Interviewer: The target is a bacterial DUF3846 domain-containing protein.

Target sequence: MAETKVKAIVKEPGKEAEIKEVIIKLESLQKIVKGMIEIIPFPDIEGLDIILNEEGKLINLDPNILIPEYNDLAVGPIIVLGFDEDKGDHRSLSEEEIKKVKEYIKKNDAREFKGKIEDFLGVDFHIL

Starting nanobody: EVQLVESGGGLVQAGGSLRLSCVASGILREGDTLAWYRQPPGNERDWVATITSISIRYADSVKGRFTVSRDNAKNTLYLQMNSLEPEDTATYYCWDLNREIWGQGTLVTVSS

Co-folded model of the target and the binder:
């Protein structure tokens, strides 16, 4: 069977964001995020999605990136890729989108904000 | 095993409205990604809308006319279709991303 591959950014907790070709197949995506997937829009950049573990906080995956726009913390490995609103399918990131996503990730890496995560969210937060 | 059952289809005049339901036999979780697709007679299945935990996206052809919602207490996904056009005639399906399952579909016919 032909497998659709897209250029995406994969970011694991504590590691640099990596550009990878990701197979757009449920099993492949679940393997990367280590469980059932959830999809949310990437903040403030039209046409991009974040794929992450639906139950990541419940199973105590490690903090990864802050998402201040949603007052949220992404935990566990994440995938950032494009969304084609004409077809309803995911697509490769462009070079410009990659640059913007890497800048966002660098600014919001949760490991850089240990201790400050609690201040930012206004709650008593335990880093796992 | 989770099953999806669509309902609410029927015959409606152009300009009219219909509300479709998709009832899941299992529990819908807040993080589930669910979608509506449609298949016009003799054509390929087209994407209509996707709902995630925090967002809803629509195909350009239905924006402003269709609204997706869900009621997790009832395990139900809805599609409110307003200002219907003959081009909206299709069998409408719901789809669950993590379970990779489709419903059996409900037919919507829009007459001029």
């Amino acid at each position: 069977m032909a497998e659709t591959k897209v250029k995406a950014i994969v970011k694991e907790p504590g590691k640099e964001a990596e550009i990878k070709e990701v197979i757009i197949k449920l099993e492949s995506l679940q393997k990367i995020v280590k469980g059932m997937i959830e999809i949310i829009p990437f903040p403030d950049i039209e046409g991009l999605d974040i794929i992450l573990n639906e139950e990541g906080k419940l199973i105590n995956l490690d903090p990864n990136i802050l998402i201040p726009e949603y007052n949220d913390l992404a935990v566990g490995p994440i995938i950032v890729l494009g969304f084609d609103e004409d077809k309803g399918d995911h697509r490769s990131l462009s070079e410009e989108e990659i640059k913007k996503v890497k800048e966002y990730i660098k600014k919001n890496d949760a490991r850089e904000f240990k201790g400050k995560i609690e201040d930012f969210l206004g709650v008593d937060f335990h880093i796992l | 095993e989770v099953q999806l059952v669509e309902s609410g289809g029927g015959l409606v005049q152009a300009g009219g409205s219909l509300r479709l339901s998709c009832v899941a036999s299992g529990i819908l979780r807040e993080g589930d990604t669910l979608a509506w697709y449609r298949q016009p007679p003799g054509n390929e299945r087209d994407w209509v809308a996707t709902i995630t935990s925090i967002s809803i996206r629509y195909a350009d052809s239905v924006k402003g006319r269709f609204t997706v919602s869900r009621d997790n207490a009832k395990n139900t996904l809805y599609l409110q279709m307003n200002s219907l056009e003959p081009e909206d005639t299709a069998t409408y399906y719901c789809w669950d991303l993590n379970r990779e399952i489709w419903g059996q579909g409900t037919l919507v016919t829009v007459s001029s």

Binding and structures here come from prediction, not from measurement in any assay.

Numbering each chain sequentially, the first mutant changes the binder's Gly31 to Asn and Asn98 to Met. Gly31 grazes target Ile37, Glu38 and Glu54, while Asn98 packs against target Met36 and hydrogen bonds to the Ile37 backbone. Does this raise predicted binding?

Designer: It doesn't; it lowers it, and no reliable pose emerges. Methionine cannot make asparagine's side-chain hydrogen bonds, which may matter, but either replacement could be responsible.

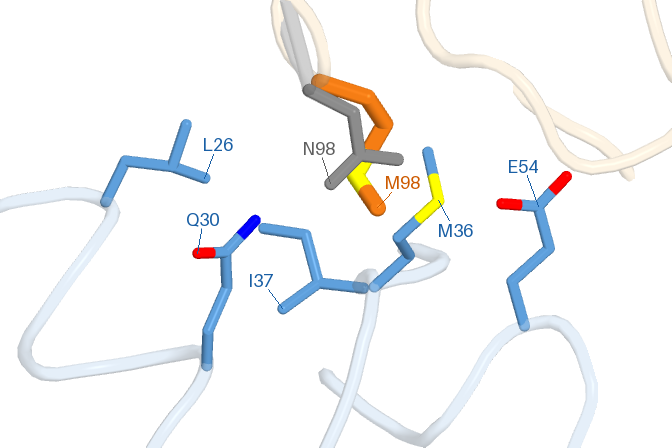
Asn98 to Met, overlaid on the earlier pose near target Met36 and Ile37, with the old side chain gray, the new one orange and target residues blue. In every panel, a dashed line is a polar contact in that particular model; a bond that most other predictions lack is treated as absent in the text.

Interviewer: In the binder's CDR2, take Thr52 to Ile, Ser55 to Gly and Ala59 to Arg. Thr52 packs on target Ile39 and hydrogen bonds to its backbone, Ser55 rests on target Pro41, and Ala59 skims target Glu85. Is affinity likely to rise or fall?

Designer: Likely to rise, and this becomes the parent sequence. Ile52 covers target Ile39, Ile40 and Pro41, and binder Ser53 gains a backbone hydrogen bond with Ile39. Gly55 has no stable contact, and Arg59 only brushes target Glu85 and Asp86. Hydrophobic packing plausibly helps, though the three replacements share the credit.

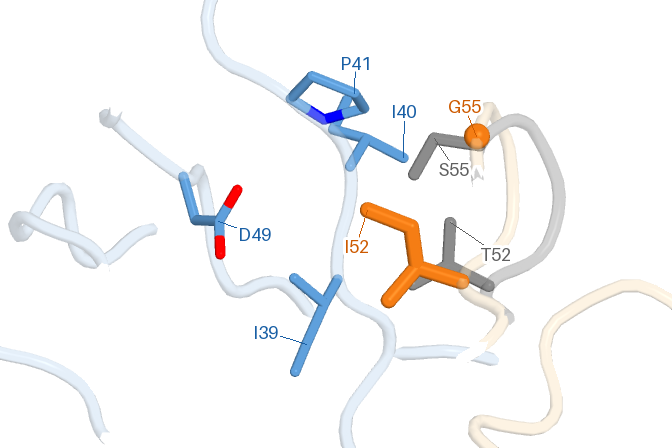
Thr52 to Ile and Ser55 to Gly beside target Ile39, Ile40 and Pro41.

Interviewer: In CDR1, try Arg29 to Ser and Glu30 to Asp. Arg29 forms a salt bridge with target Glu55; Glu30 has no lasting contact. Is predicted binding increased, decreased or unchanged?

Designer: Increased, so both replacements join the parent sequence. The salt bridge disappears, Ser29 just grazes target Glu54, and Asp30 holds no contact. The contacts don't explain the gain.

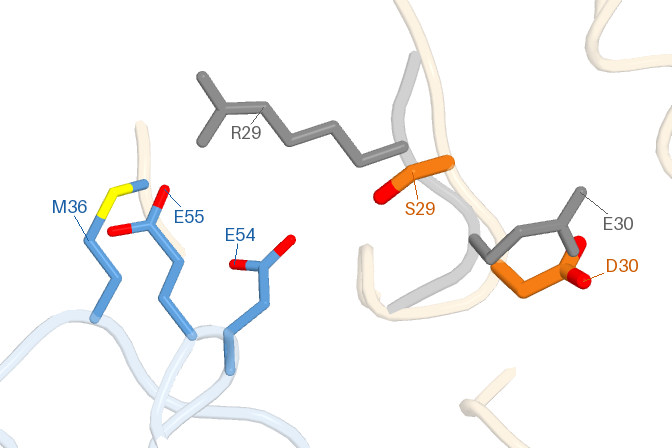
Arg29 to Ser and Glu30 to Asp near target Glu54 and Glu55.

Interviewer: Asn98, in CDR3, now hydrogen bonds to target Glu54 as well as contacting Met36 and the Ile37 backbone. Does Asn98 to His improve modelled binding?

Designer: It doesn't; it lowers it sharply, leaving no dependable pose. The bulkier ring probably cannot reproduce the small amide's hydrogen-bond geometry.

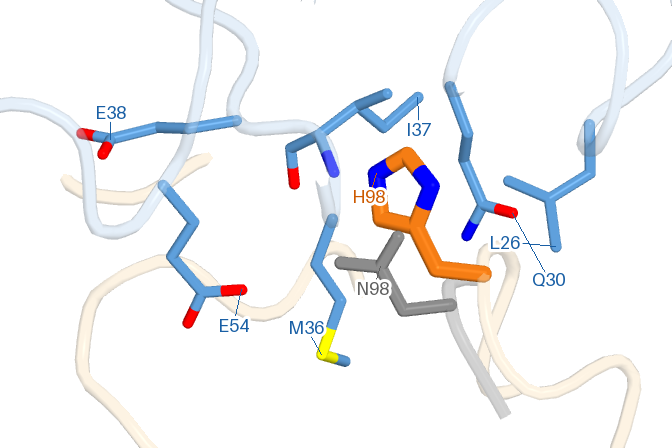
Asn98 to His, overlaid on the earlier pose near target Met36, Ile37 and Glu54.

Interviewer: Binder Thr33 lightly touches target Ile39, and binder Tyr58 lightly touches target Glu85. Would Thr33 to Met with Tyr58 to Asn gain or lose affinity?

Designer: It is likely to lose a great deal, and the complex cannot be placed reliably. Such faint contacts don't account for that; the nanobody's own shape may be disturbed.

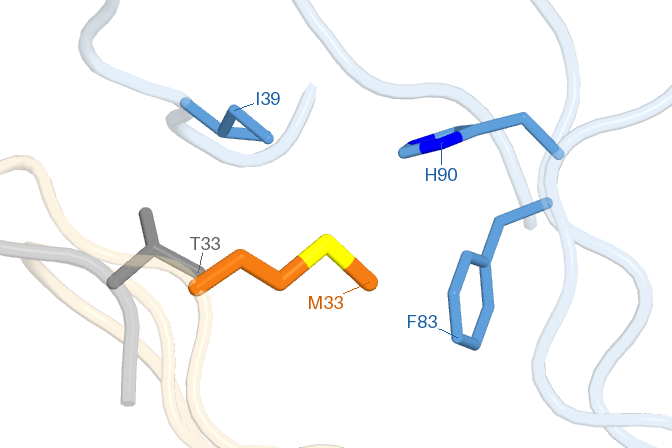
Thr33 to Met near target Ile39, Phe83 and His90.

Interviewer: Consider Gly31 to Lys, Leu97 to Ala and Asn98 to His. Gly31 skims the target, Leu97 packs against target Leu26 and Ile37, and Asn98 has its two hydrogen bonds. How would you classify predicted binding?

Designer: Greatly decreased, with no trustworthy pose. Alanine offers less hydrophobic surface, but His98 alone already gives such a drop, so the other two cannot be judged.

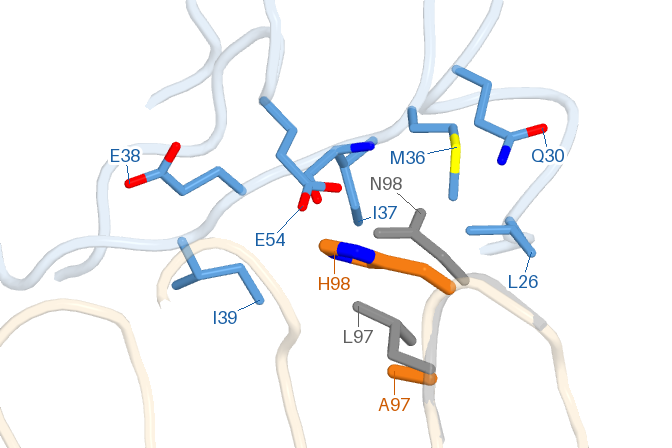
Asn98 to His and Leu97 to Ala, overlaid on the earlier pose near target Leu26, Met36 and Ile37.

Interviewer: Binder Arg57 forms a salt bridge with target Asp49, hydrogen bonds to the Leu48 backbone and lies against Phe83. Does Arg57 to Asn raise computed binding?

Designer: It doesn't; it falls steeply, and the pose becomes uncertain. Asparagine is neutral and probably too short to serve all three partners.

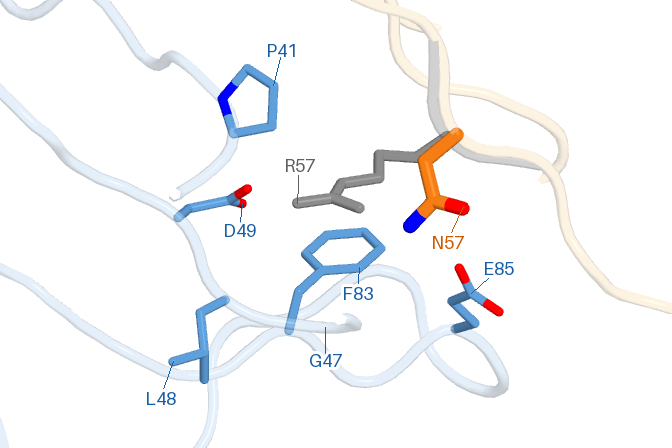
Arg57 to Asn, overlaid on the earlier pose near target Leu48, Asp49 and Phe83.

Interviewer: What is expected of Gly31 to Asp with Asp32 to Glu? Both binder residues sit near target Glu54, and Gly31 also brushes Ile37 and Glu38.

Designer: A large loss of affinity is likely, and no convincing pose appears. More negative charge beside two target glutamates could be repulsive, or the loop may need glycine's flexibility.

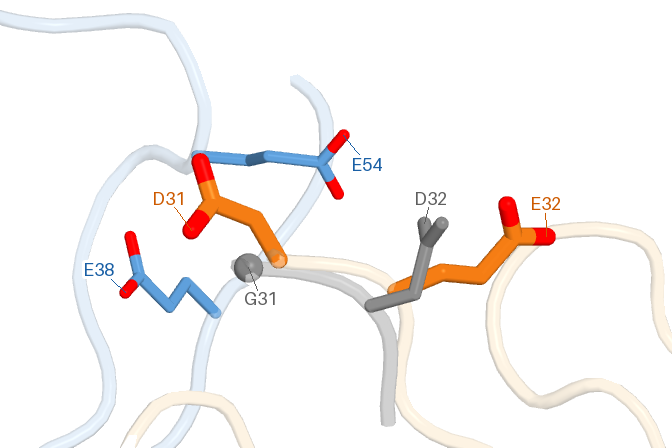
Gly31 to Asp and Asp32 to Glu near target Glu38 and Glu54.

Interviewer: Binder Ile52 lies across target Ile39, Ile40 and Pro41. Classify the predicted effect of Ile52 to Thr, restoring the starting residue.

Designer: Strongly decreased, without a reliable pose. The starting design docks with threonine, so context matters, but this parent sequence appears to depend on isoleucine's larger nonpolar surface.

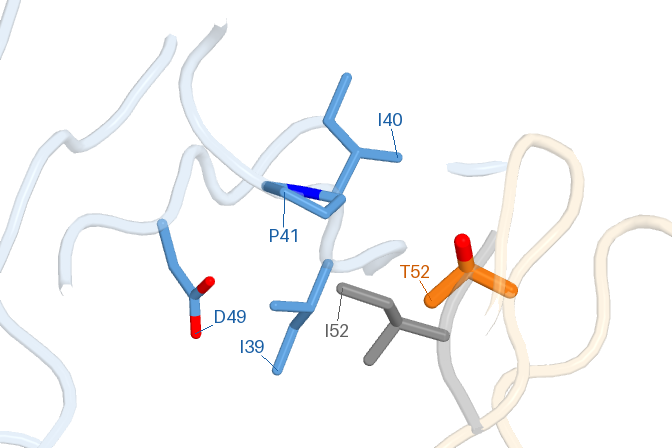
Ile52 to Thr beside target Ile39, Ile40 and Pro41.

Interviewer: Binder Ile54 packs against target Ile40 and Tyr70. Does Ile54 to Lys strengthen predicted binding?

Designer: It does, by a wide margin, and Lys54 enters the parent sequence. It keeps both contacts and adds a salt bridge to target Asp72. Its hydrocarbon stem seems to stand in for isoleucine while its charged tip reaches a new partner.

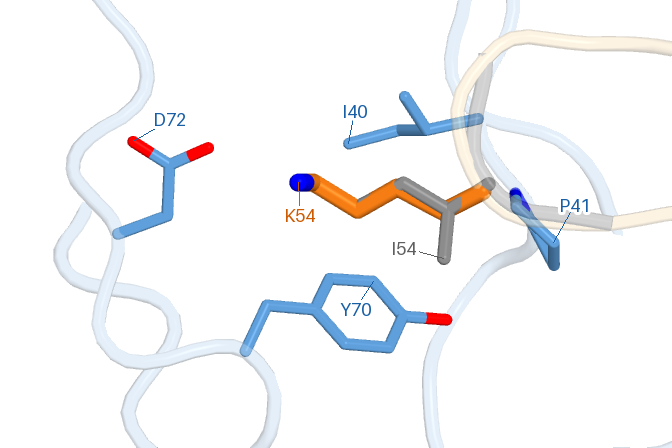
Ile54 to Lys among target Ile40, Tyr70 and Asp72.

Interviewer: Take Gly55 to Ser, Arg59 to Ala and Asn98 to Tyr. Gly55 grazes target Pro41, Arg59 grazes target Glu85 and Asp86, and Asn98 bonds to target Ile37 and Glu54. Is a gain or loss likely?

Designer: A large loss of affinity is likely. The pose shifts, with Tyr98 packing among target residues including Leu26, Ile39 and His90. Asparagine's hydrogen bonds vanish, Ser55 and Ala59 hold no contact, and binder Ile52 leaves target Ile40 and Pro41. Tyrosine may win its contacts by displacing the binder, though it isn't tested alone.

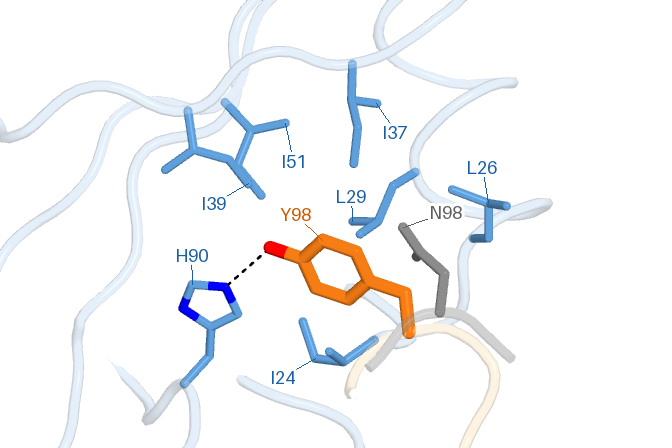
Asn98 to Tyr near target Leu26, Ile39 and His90, with the old binder overlaid on the new pose.

Interviewer: Next come Ile52 to Gly and Glu100 to Pro. Ile52 covers target residues 39 to 41, and Glu100 rests on target Leu26. Which way does predicted binding go?

Designer: It is much decreased. Pro100 still meets Leu26, but Gly52 hardly reaches Ile39, and binder Ser53 loses its backbone bond there. New contacts elsewhere, including a salt bridge from binder Arg57 to target Glu85, apparently cannot compensate.

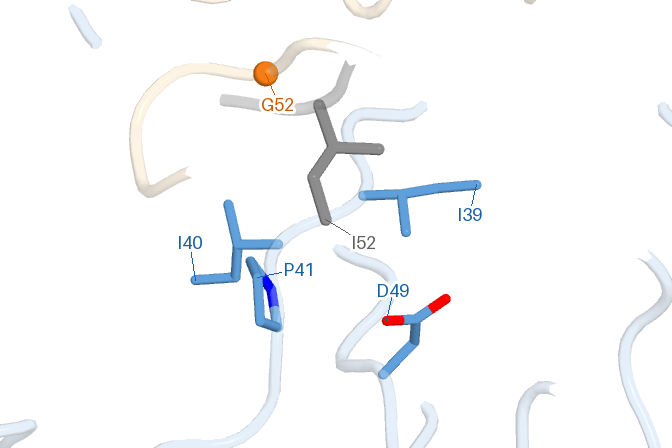
Ile52 to Gly beside target Ile39, Ile40 and Pro41.

Interviewer: Binder Ser29 skims target Glu54, and binder Tyr58 skims target Glu85. Do Ser29 to Asn and Tyr58 to Ala raise modelled binding?

Designer: They don't; it is about flat, and the parent sequence stays. Both new residues keep the same faint contacts, suggesting neither side chain carries the interface.

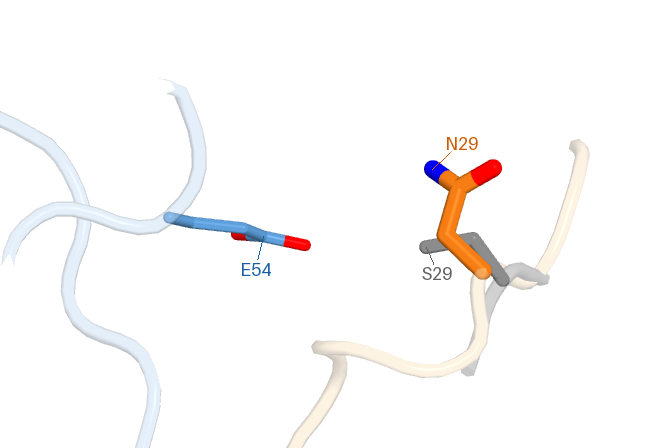
Ser29 to Asn near target Glu54.

Interviewer: Assess Gly55 to Phe with Tyr58 to Thr. These binder positions only brush target Pro41 and Glu85, respectively.

Designer: The mutant is likely to lose much affinity, and its pose is unresolved. Since position 58 accepts alanine, I suspect phenylalanine crowds the loop, though threonine isn't cleared.

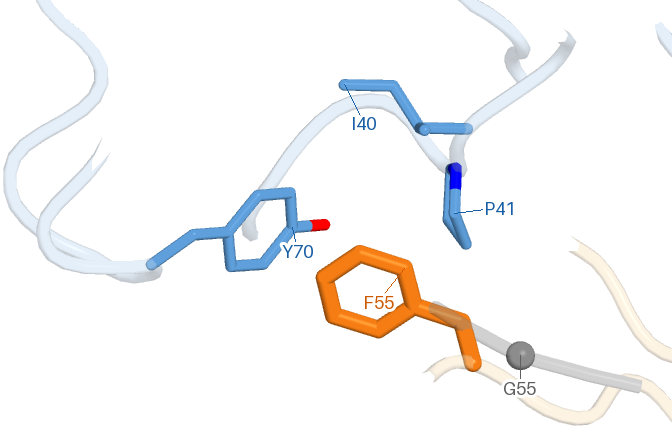
Gly55 to Phe near target Ile40, Pro41 and Tyr70.

Interviewer: Try Asp32 to Asn, Ile52 to Thr and Lys54 to Arg. Asp32 sits near the like charge of target Glu54, Ile52 covers target residues 39 to 41, and Lys54 bridges to target Asp72. How does predicted binding change?

Designer: It is greatly decreased. Asn32 removes the charge clash and Arg54 keeps the salt bridge, but Arg54 approaches the positive target Lys57. Thr52 misses Pro41, and binder Ser53 loses its backbone bond. Threonine is a suspect, given its earlier effect alone.

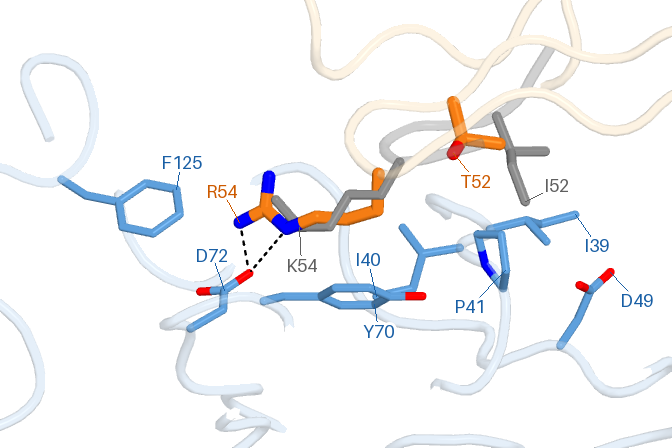
Lys54 to Arg and Ile52 to Thr near target Ile39, Ile40, Pro41, Tyr70 and Asp72.

Interviewer: Do Gly31 to Gln, Thr33 to Val and Glu100 to Tyr raise computed binding? Gly31 grazes target Ile37, Glu38 and Glu54, Thr33 grazes target Ile39, and Glu100 packs on target Leu26.

Designer: They don't; they lower it substantially. Gln31 packs against Glu38 and Glu54, and Val33 against Ile39, while Tyr100 scarcely meets Leu26. The contacts give no clear explanation, though losing glycine may strain CDR1.

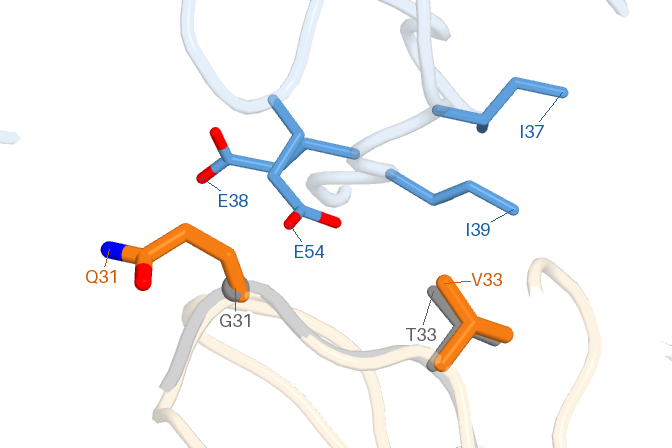
Gly31 to Gln and Thr33 to Val near target Glu38, Ile39 and Glu54.

Interviewer: Binder Ser53 packs against and hydrogen bonds to target Glu38, and pairs backbones with Ile39. Is Ser53 to Leu likely to gain or lose affinity?

Designer: Likely to lose it. Leucine keeps the backbone bond and packs on Glu38 and Ile40, but lacks the hydroxyl that probably suits glutamate better.

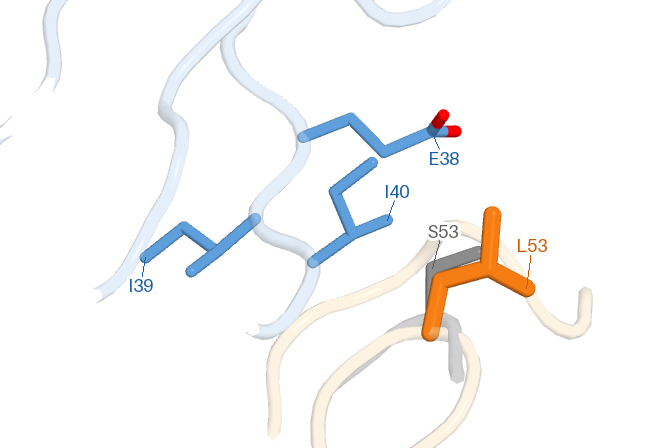
Ser53 to Leu beside target Glu38, Ile39 and Ile40.

Interviewer: Classify the predicted effect of Ser29 to Arg with Arg57 to Asn. Ser29 brushes target Glu54; Arg57 engages target Leu48, Asp49 and Phe83.

Designer: Sharply decreased. Arg29 finds no stable partner. Asn57 still touches Phe83 and hydrogen bonds to Asp49, but the salt bridge and Leu48 bond are gone, which fits the drop with Asn57 alone.

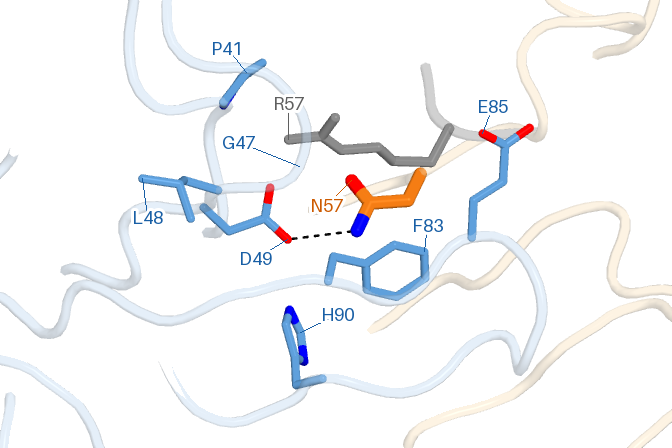
Arg57 to Asn near target Leu48, Asp49 and Phe83.

Interviewer: Which design comes out best?

Designer: The parent sequence carrying Arg29 to Ser, Glu30 to Asp, Thr52 to Ile, Ile54 to Lys, Ser55 to Gly and Ala59 to Arg. It has a confident modelled interface and is predicted to bind far better than the start.

Final sequence: EVQLVESGGGLVQAGGSLRLSCVASGILSDGDTLAWYRQPPGNERDWVATIISKGIRYRDSVKGRFTVSRDNAKNTLYLQMNSLEPEDTATYYCWDLNREIWGQGTLVTVSS

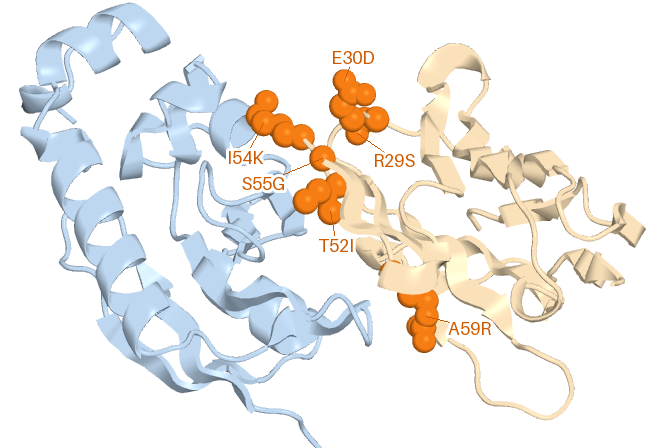
The final complex, with the target pale blue, the binder pale orange and the changed side chains as orange spheres.

Interviewer: What does this target want from a binder?

Designer: The predictions favor a CDR2 fitted to the target strand from Glu38 to Pro41, with hydrophobic isoleucine at binder position 52 and a small hydrogen-bonding serine at 53. They favor long, positive side chains on either side: Lys54 for target Asp72 and Arg57 for target Asp49. In CDR3, they favor the compact amide of Asn98. Binder Leu97 on target Leu26 and Ile37, and framework Trp47 around target Phe83, also supply packing, though neither is tested alone.

The predictions argue against shrinking binder positions 52 or 57, putting leucine at 53, or enlarging 98. Replacing Gly31 or putting bulk at 55 also looks risky, although that evidence comes only from combined replacements.